Changing a minibinder against an HTH luxR-type domain-containing protein

The target is an HTH luxR-type domain-containing protein from Nitrobacteraceae.

Target sequence: MQIPDAEFATARRAIELLWDAVADLAKTTLQSHQMWLDDIESPALTIDENLVVRSMNSGFRRLVGEGVITLDRGTLSGSTPLITTQLRDAVRAAIIPDPNQKNVGSTVLISQEEQRFLFAVIGSIPGNTDPNLALIYVPQFNEETGAQRIALAFGLSWVEARIVRCILRGRCPRAIGLELGFTEETVRTYIKRVMLKVGINRQSEFFVLHSRTFSPFKLRQPGAPYITTSSSM

Starting binder, the first reference: MSKEEKLEELEKRFKKFLKDFSKKAEKFEDRYEEAEGNEEKREKLLKDFKELLAEFEFTQFKFFLSFFSVLNKR

Every structure and every effect on binding described here is computed, and none has been measured in an experiment.

Trial 1. Problem: Leu46 sits on the binder's second helix. If you tried L46K in the binder, what outcome for predicted binding would you anticipate? Solution: A decline, so the reference stays as it is. Leu46 lies against the target's Phe207, oily side chain to aromatic ring. For Lys46 the model finds no placement it can trust, and that contact is gone. A likely reason is that lysine's charge is poorly suited to a greasy partner like Phe207.

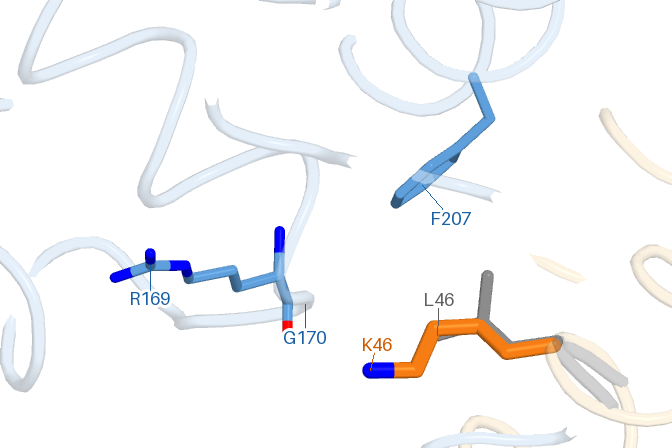
Close-up of L46K laid onto the earlier design's pose, with the old side chain gray, the new one orange, and the target's Arg169, Gly170 and Phe207 blue. Dashes in these pictures mark polar contacts in a single prediction; the text goes by what most predictions agree on, which may be fewer bonds.

Trial 2. Problem: Phe58 is also on the binder's second helix. If you can, please tell me: with the F58Y variant, is the binder predicted to become less sticky toward the target? Solution: No, about equally sticky, and the reference is kept. Phe58 nestles among the target's Gly105, Val121, Gly123, Leu135 and Tyr137. Tyr58 keeps Gly105, Val121 and Tyr137, and its side chain hydrogen-bonds to the backbone of Gly123. Elsewhere, the binder's Ser22 loses its hydrogen bond to the target's Arg212, while Leu65 gains contact with Trp36. Tyrosine is still aromatic, which may be why the swap costs so little.

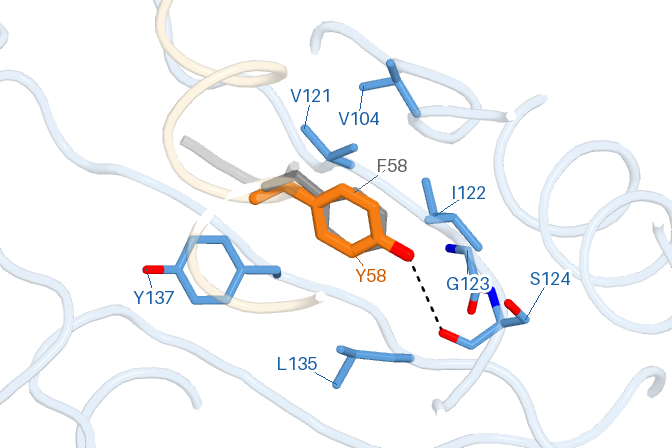
Close-up of F58Y with the target's Val104, Val121, Ile122, Gly123, Ser124, Leu135 and Tyr137.

Trial 3. Problem: Two swaps on the second helix now arrive together, F49W/F58E. With both in place, is predicted binding to the target tightened or loosened? Solution: Loosened, and by a large margin; the reference does not move. Phe49 had rested against the target's Phe207 and Val208, and Phe58 in its pocket around Val121 and Tyr137. Neither Trp49 nor Glu58 receives a dependable position in the model. A charged glutamate among oily residues is a plausible culprit, but the trial cannot divide the blame between the two swaps.

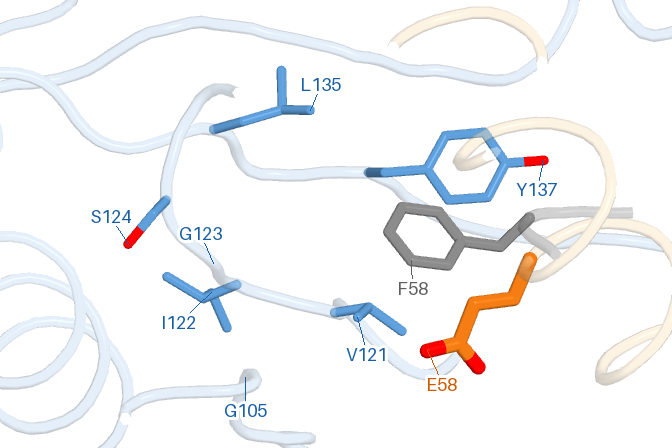
Close-up of F58E with the target's Gly105, Val121, Ile122, Gly123, Ser124, Leu135 and Tyr137.

Trial 4. Problem: Take position 58 once more, this time cutting the side chain down. Is predicted binding to the target worse or better with F58A? Solution: Worse, so the swap is dropped. The phenylalanine touches the target's Gly105, Val121, Gly123, Leu135 and Tyr137; the model cannot place Ala58 with any confidence, and those contacts disappear. Alanine is uncharged, so size is the likelier issue: it is probably too small to fill the space that an aromatic ring occupies.

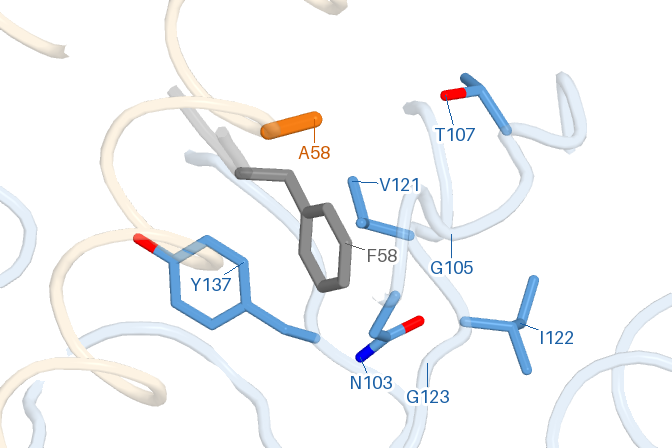
Close-up of F58A with the target's Asn103, Gly105, Thr107, Val121, Ile122, Gly123 and Tyr137.

Trial 5. Problem: Leu53 lies on the second helix. If you tried L53I in the binder, what outcome for predicted binding would you anticipate? Solution: Essentially no change, and the reference keeps its leucine. Both side chains touch the same two target residues, Phe141 and Ser211. Elsewhere the binder's Lys62 picks up a hydrogen bond to the backbone of Asn103. Leucine and isoleucine are equally oily and equal in size, which presumably explains the tie.

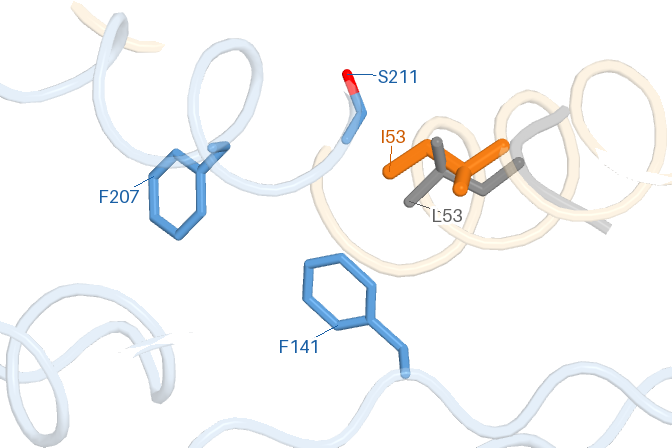
Close-up of L53I with the target's Phe141, Phe207 and Ser211.

Trial 6. Problem: Glu29 is on the binder's first helix. If you can, please tell me: with the E29A variant, is the binder predicted to become less sticky toward the target? Solution: No, about equally sticky; the reference stands. Glu29 forms a salt bridge with the target's Arg202 and touches Ser204, Glu205 and Val208, though its negative charge sits close to that of Glu205. Ala29 gives up the salt bridge but stays against Ser204, and its backbone hydrogen-bonds to that residue. Perhaps the lost attraction is offset by this bond and by relief from the like charge.

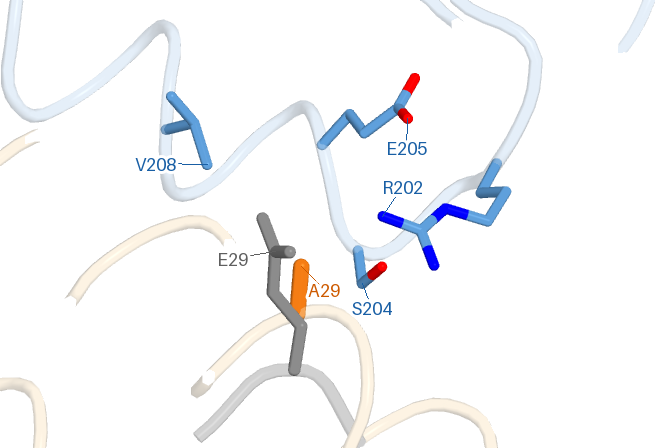
Close-up of E29A with the target's Arg202, Ser204, Glu205 and Val208.

Trial 7. Problem: Lys62 is farther along the second helix. With K62H, is predicted binding to the target tightened or loosened? Solution: Tightened, and by a large margin, so His62 enters the reference. Lys62 had touched the target's Asn103 and Pro126 and hydrogen-bonded to Ser124. His62 rests against Val104 and Pro126, and its side chain bonds to both the side chain and the backbone of Ser124. The binder's Phe58 and Thr59 also reach Val104, and Leu65 reaches Trp36, though Ser22 loses its bond to Arg212. Histidine may suit this spot because its ring can both hydrogen-bond and lie against nonpolar neighbors.

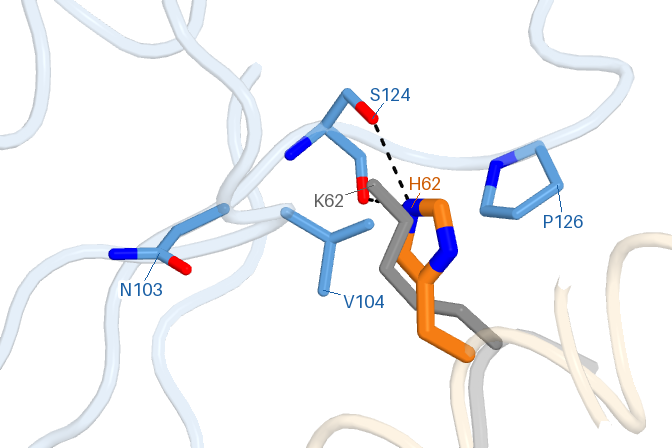
Close-up of K62H with the target's Asn103, Val104, Ser124 and Pro126.

Trial 8. Problem: Return to position 53, with His62 now in place. Is predicted binding to the target worse or better with L53F? Solution: Better, and Phe53 joins the reference. Leucine reached only the target's Phe141 and Ser211. Phenylalanine touches both of these and adds Pro139, Gln140, His210 and Phe214. Nearby, the binder's Phe49 also comes against Phe141, and Phe68 against Ala26. The simplest inference is that a larger, aromatic side chain covers more of this surface than leucine can.

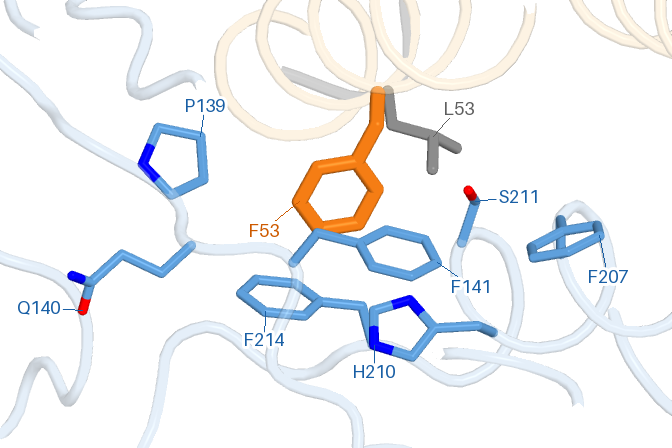
Close-up of L53F with the target's Pro139, Gln140, Phe141, Phe207, His210, Ser211 and Phe214.

Trial 9. Problem: Lys50 is one helix turn before Phe53. If you tried K50M in the binder, what outcome for predicted binding would you anticipate? Solution: An improvement, and Met50 becomes part of the reference. In the reference, Lys50 touches only the target's Phe141; Met50 touches Phe117 and Phe119 as well. Elsewhere, the binder's Glu43 comes against Phe117, and Glu51 gains a hydrogen bond to Thr107. With three aromatic residues around it, a long uncharged side chain is probably more at home than a charged one.

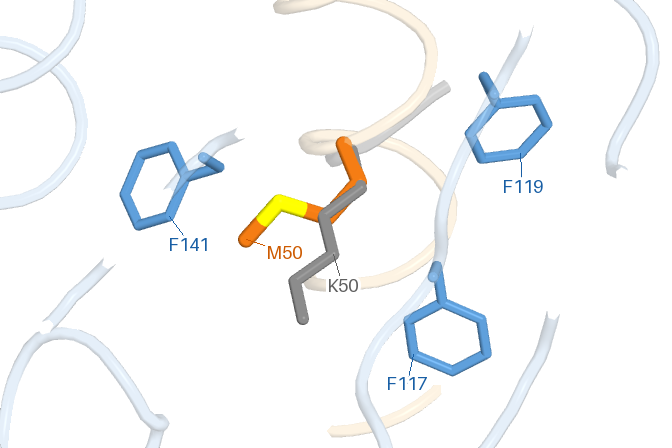
Close-up of K50M with the target's Phe117, Phe119 and Phe141.

Trial 10. Problem: Glu33 sits on the first helix. If you can, please tell me: with the E33D variant, is the binder predicted to become less sticky toward the target? Solution: No, about equally sticky, so Glu33 remains. Its side chain hydrogen-bonds to the side chain of the target's Ser204 and to the backbones of Gln203 and Ser204, and it lies against Arg202 and Ser204. Asp33 keeps the bond to the Ser204 side chain, loses those to the backbones, and gains a salt bridge with Arg202. Both residues are acidic, which may be what matters most here.

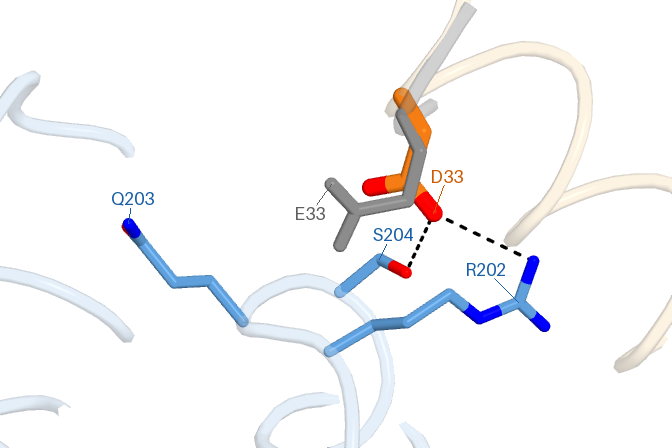
Close-up of E33D with the target's Arg202, Gln203 and Ser204.

Trial 11. Problem: Lys23 is also on the first helix. With K23R, is predicted binding to the target tightened or loosened? Solution: Seemingly neither, and the reference is unchanged. Neither Lys23 nor Arg23 holds any lasting contact with the target. The one recorded difference lies elsewhere: the binder's Glu11 loses a salt bridge with the target's Arg12. Swapping one positive charge for another, away from the interface, would be expected to matter little.

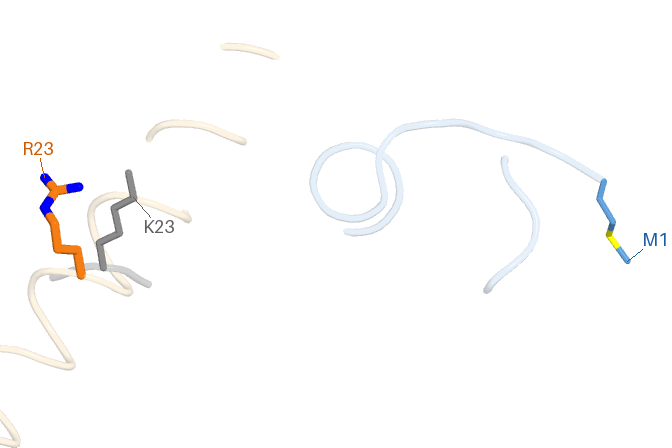
Close-up of K23R with the target's Met1.

Trial 12. Problem: Phe21 lies near the start of the contact surface on the first helix. Is predicted binding to the target worse or better with F21Y? Solution: Neither; it is about the same, and Phe21 stays. The phenylalanine only grazes the target's Val208, Ser211 and Arg212. Tyr21 forms a hydrogen bond to Ser211, but the binder's Ser22 loses its bond to Arg212 and Phe53 lets go of His210. The gain and the losses may roughly cancel.

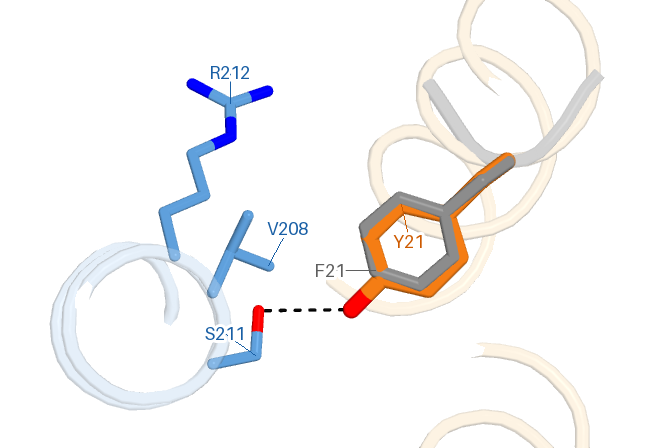
Close-up of F21Y with the target's Val208, Ser211 and Arg212.

Trial 13. Problem: E29A comes up again, now in a reference that carries Met50, Phe53 and His62. If you tried it in this binder, what outcome for predicted binding would you anticipate? Solution: A decline, and a large one, so Glu29 is retained. Here Glu29 has its salt bridge with the target's Arg202 and a backbone hydrogen bond to Ser204, besides touching Ser204, Glu205 and Val208. Ala29 merely skims Arg202, Ser204 and Val208. In the earlier test alanine had the backbone bond to Ser204; here it does not, which may be part of the difference. The contacts do not fully explain so large a shift.

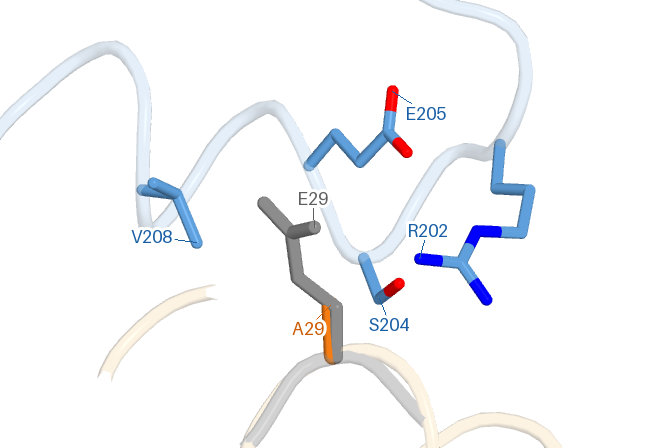
Close-up of E29A in the later reference with the target's Arg202, Ser204, Glu205 and Val208.

Trial 14. Problem: Two second-helix swaps are made together, A54M/F64L. If you can, please tell me: with this variant, is the binder predicted to become less sticky toward the target? Solution: Yes, far less sticky, and neither swap is kept. Ala54 had rested against the target's Pro139, and Phe64 against Leu18, Val22 and Phe217. The model offers no trustworthy position for Met54 or Leu64. Methionine may be too bulky for its site, or leucine a poor stand-in for the aromatic ring; the paired test cannot say which.

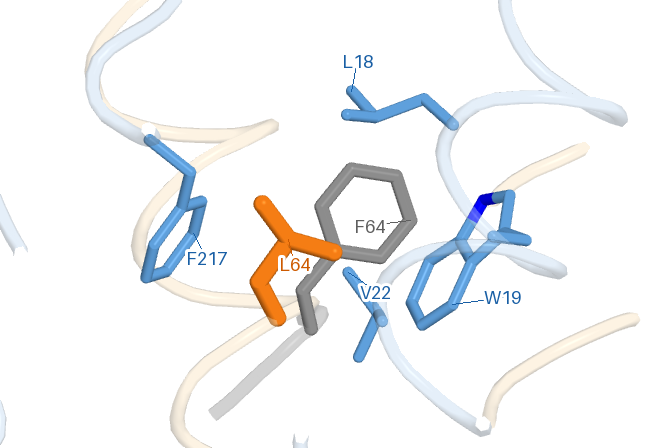
Close-up of F64L with the target's Leu18, Trp19, Val22 and Phe217.

Trial 15. Problem: Glu55 is in the middle of the second helix. With E55P, is predicted binding to the target tightened or loosened? Solution: Loosened, by a large margin; the reference keeps Glu55. The residue's own contacts hardly change: Glu55 just brushes the target's Val121, and Pro55 brushes Val121 and Thr107. Nearby, the binder's Met50 loses Phe119 and Glu43 loses Phe117, although Glu57 gains a hydrogen bond to Tyr137. Proline commonly disrupts helices, so the harm probably comes through the helix rather than through this side chain's contacts.

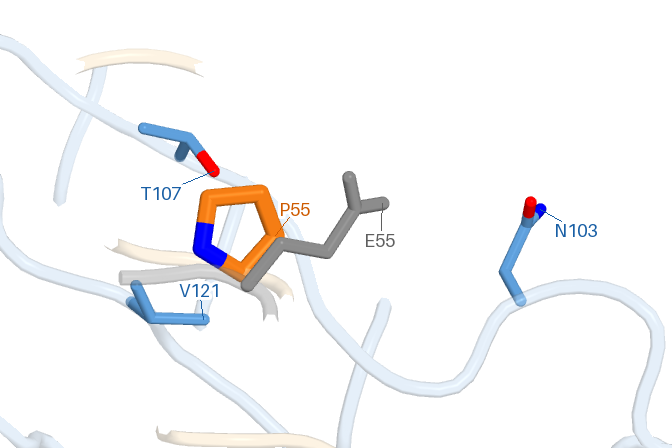
Close-up of E55P with the target's Asn103, Thr107 and Val121.

Trial 16. Problem: Tyr32 is on the first helix. Is predicted binding to the target worse or better with Y32D? Solution: Worse, so Tyr32 stays. The tyrosine lies against the target's Ser204 and Phe207, whereas Asp32 has no lasting contact. Neighbors suffer too: the binder's Ala25 loses Val208, Phe28 loses Phe207, and Glu29 loses its backbone bond to Ser204. Leu46 does gain Gln115 and Phe117. A small, charged side chain is likely a poor substitute for an aromatic one beside Phe207.

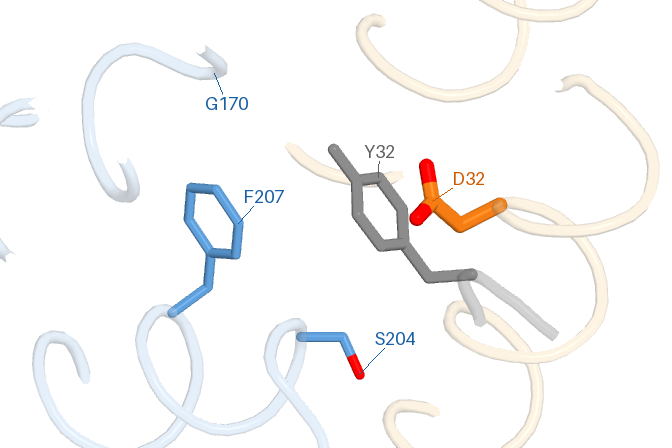
Close-up of Y32D with the target's Gly170, Ser204 and Phe207.

Trial 17. Problem: Two more swaps on the second helix are paired, E57S/F61L. If you tried them in the binder, what outcome for predicted binding would you anticipate? Solution: An improvement, and both enter the reference. Glu57 had touched the target's Pro139 and Phe214; Ser57 keeps both, adds Tyr137 and hydrogen-bonds to it. Phe61 had touched Trp36, Ile40, Leu135, Tyr137 and Phe217; Leu61 gives up Trp36 and Leu135 but gains Pro216. An uncharged serine may sit more easily beside these largely nonpolar residues, yet the trial does not show which swap helps.

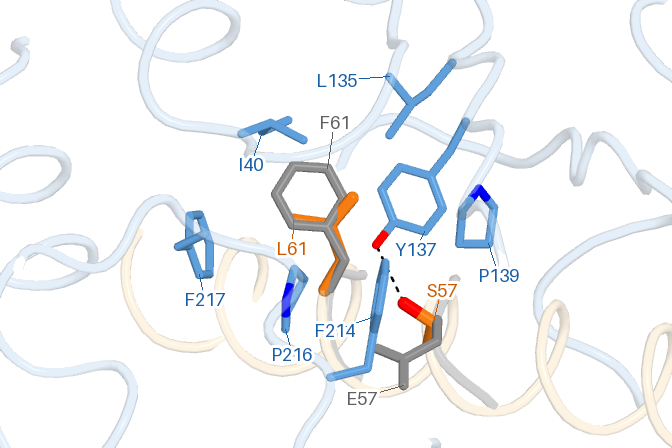
Close-up of F61L and E57S with the target's Ile40, Leu135, Tyr137, Pro139, Phe214, Pro216 and Phe217.

The overall best is this last reference, carrying K62H, L53F, K50M and E57S/F61L. It is predicted to bind far better than the starting design.

Final binder: MSKEEKLEELEKRFKKFLKDFSKKAEKFEDRYEEAEGNEEKREKLLKDFMELFAEFSFTQLHFFLSFFSVLNKR

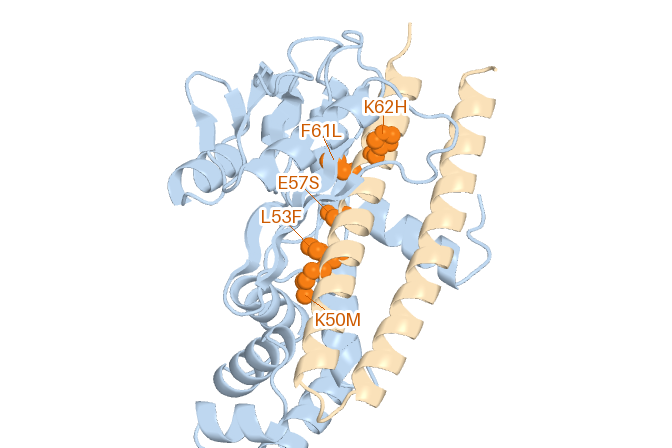
The whole final complex, with the target pale blue, the binder pale orange, and the side chains that differ from the start shown as orange spheres.

What does this target want from a binder? The predictions favor a second helix that presents mostly oily and aromatic side chains. Position 58 needs an aromatic ring: phenylalanine and tyrosine score alike, alanine is worse, and glutamate fails in a paired test. Position 53 favors phenylalanine over leucine or isoleucine, position 50 favors methionine over lysine among the target's Phe117, Phe119 and Phe141, and position 46 favors leucine over lysine beside Phe207. Position 62 favors histidine, which bonds to Ser124 while resting against Pro126. Serine at 57 with leucine at 61 is favored as a pair.

On the first helix, Tyr32 is worth keeping against Phe207 and Ser204, and an acid at 33 suits Arg202 and Ser204. Glu29, facing the same pair, is the safer choice, though its predicted value depends on the rest of the design. Positions 21 and 23 tolerate the similar residues tried.

The predictions advise against charge facing the target's oily patches, against shrinking the ring at 58, and against proline at 55. They also disfavor A54M with F64L and F49W with F58E, but which member of each pair does the damage remains open.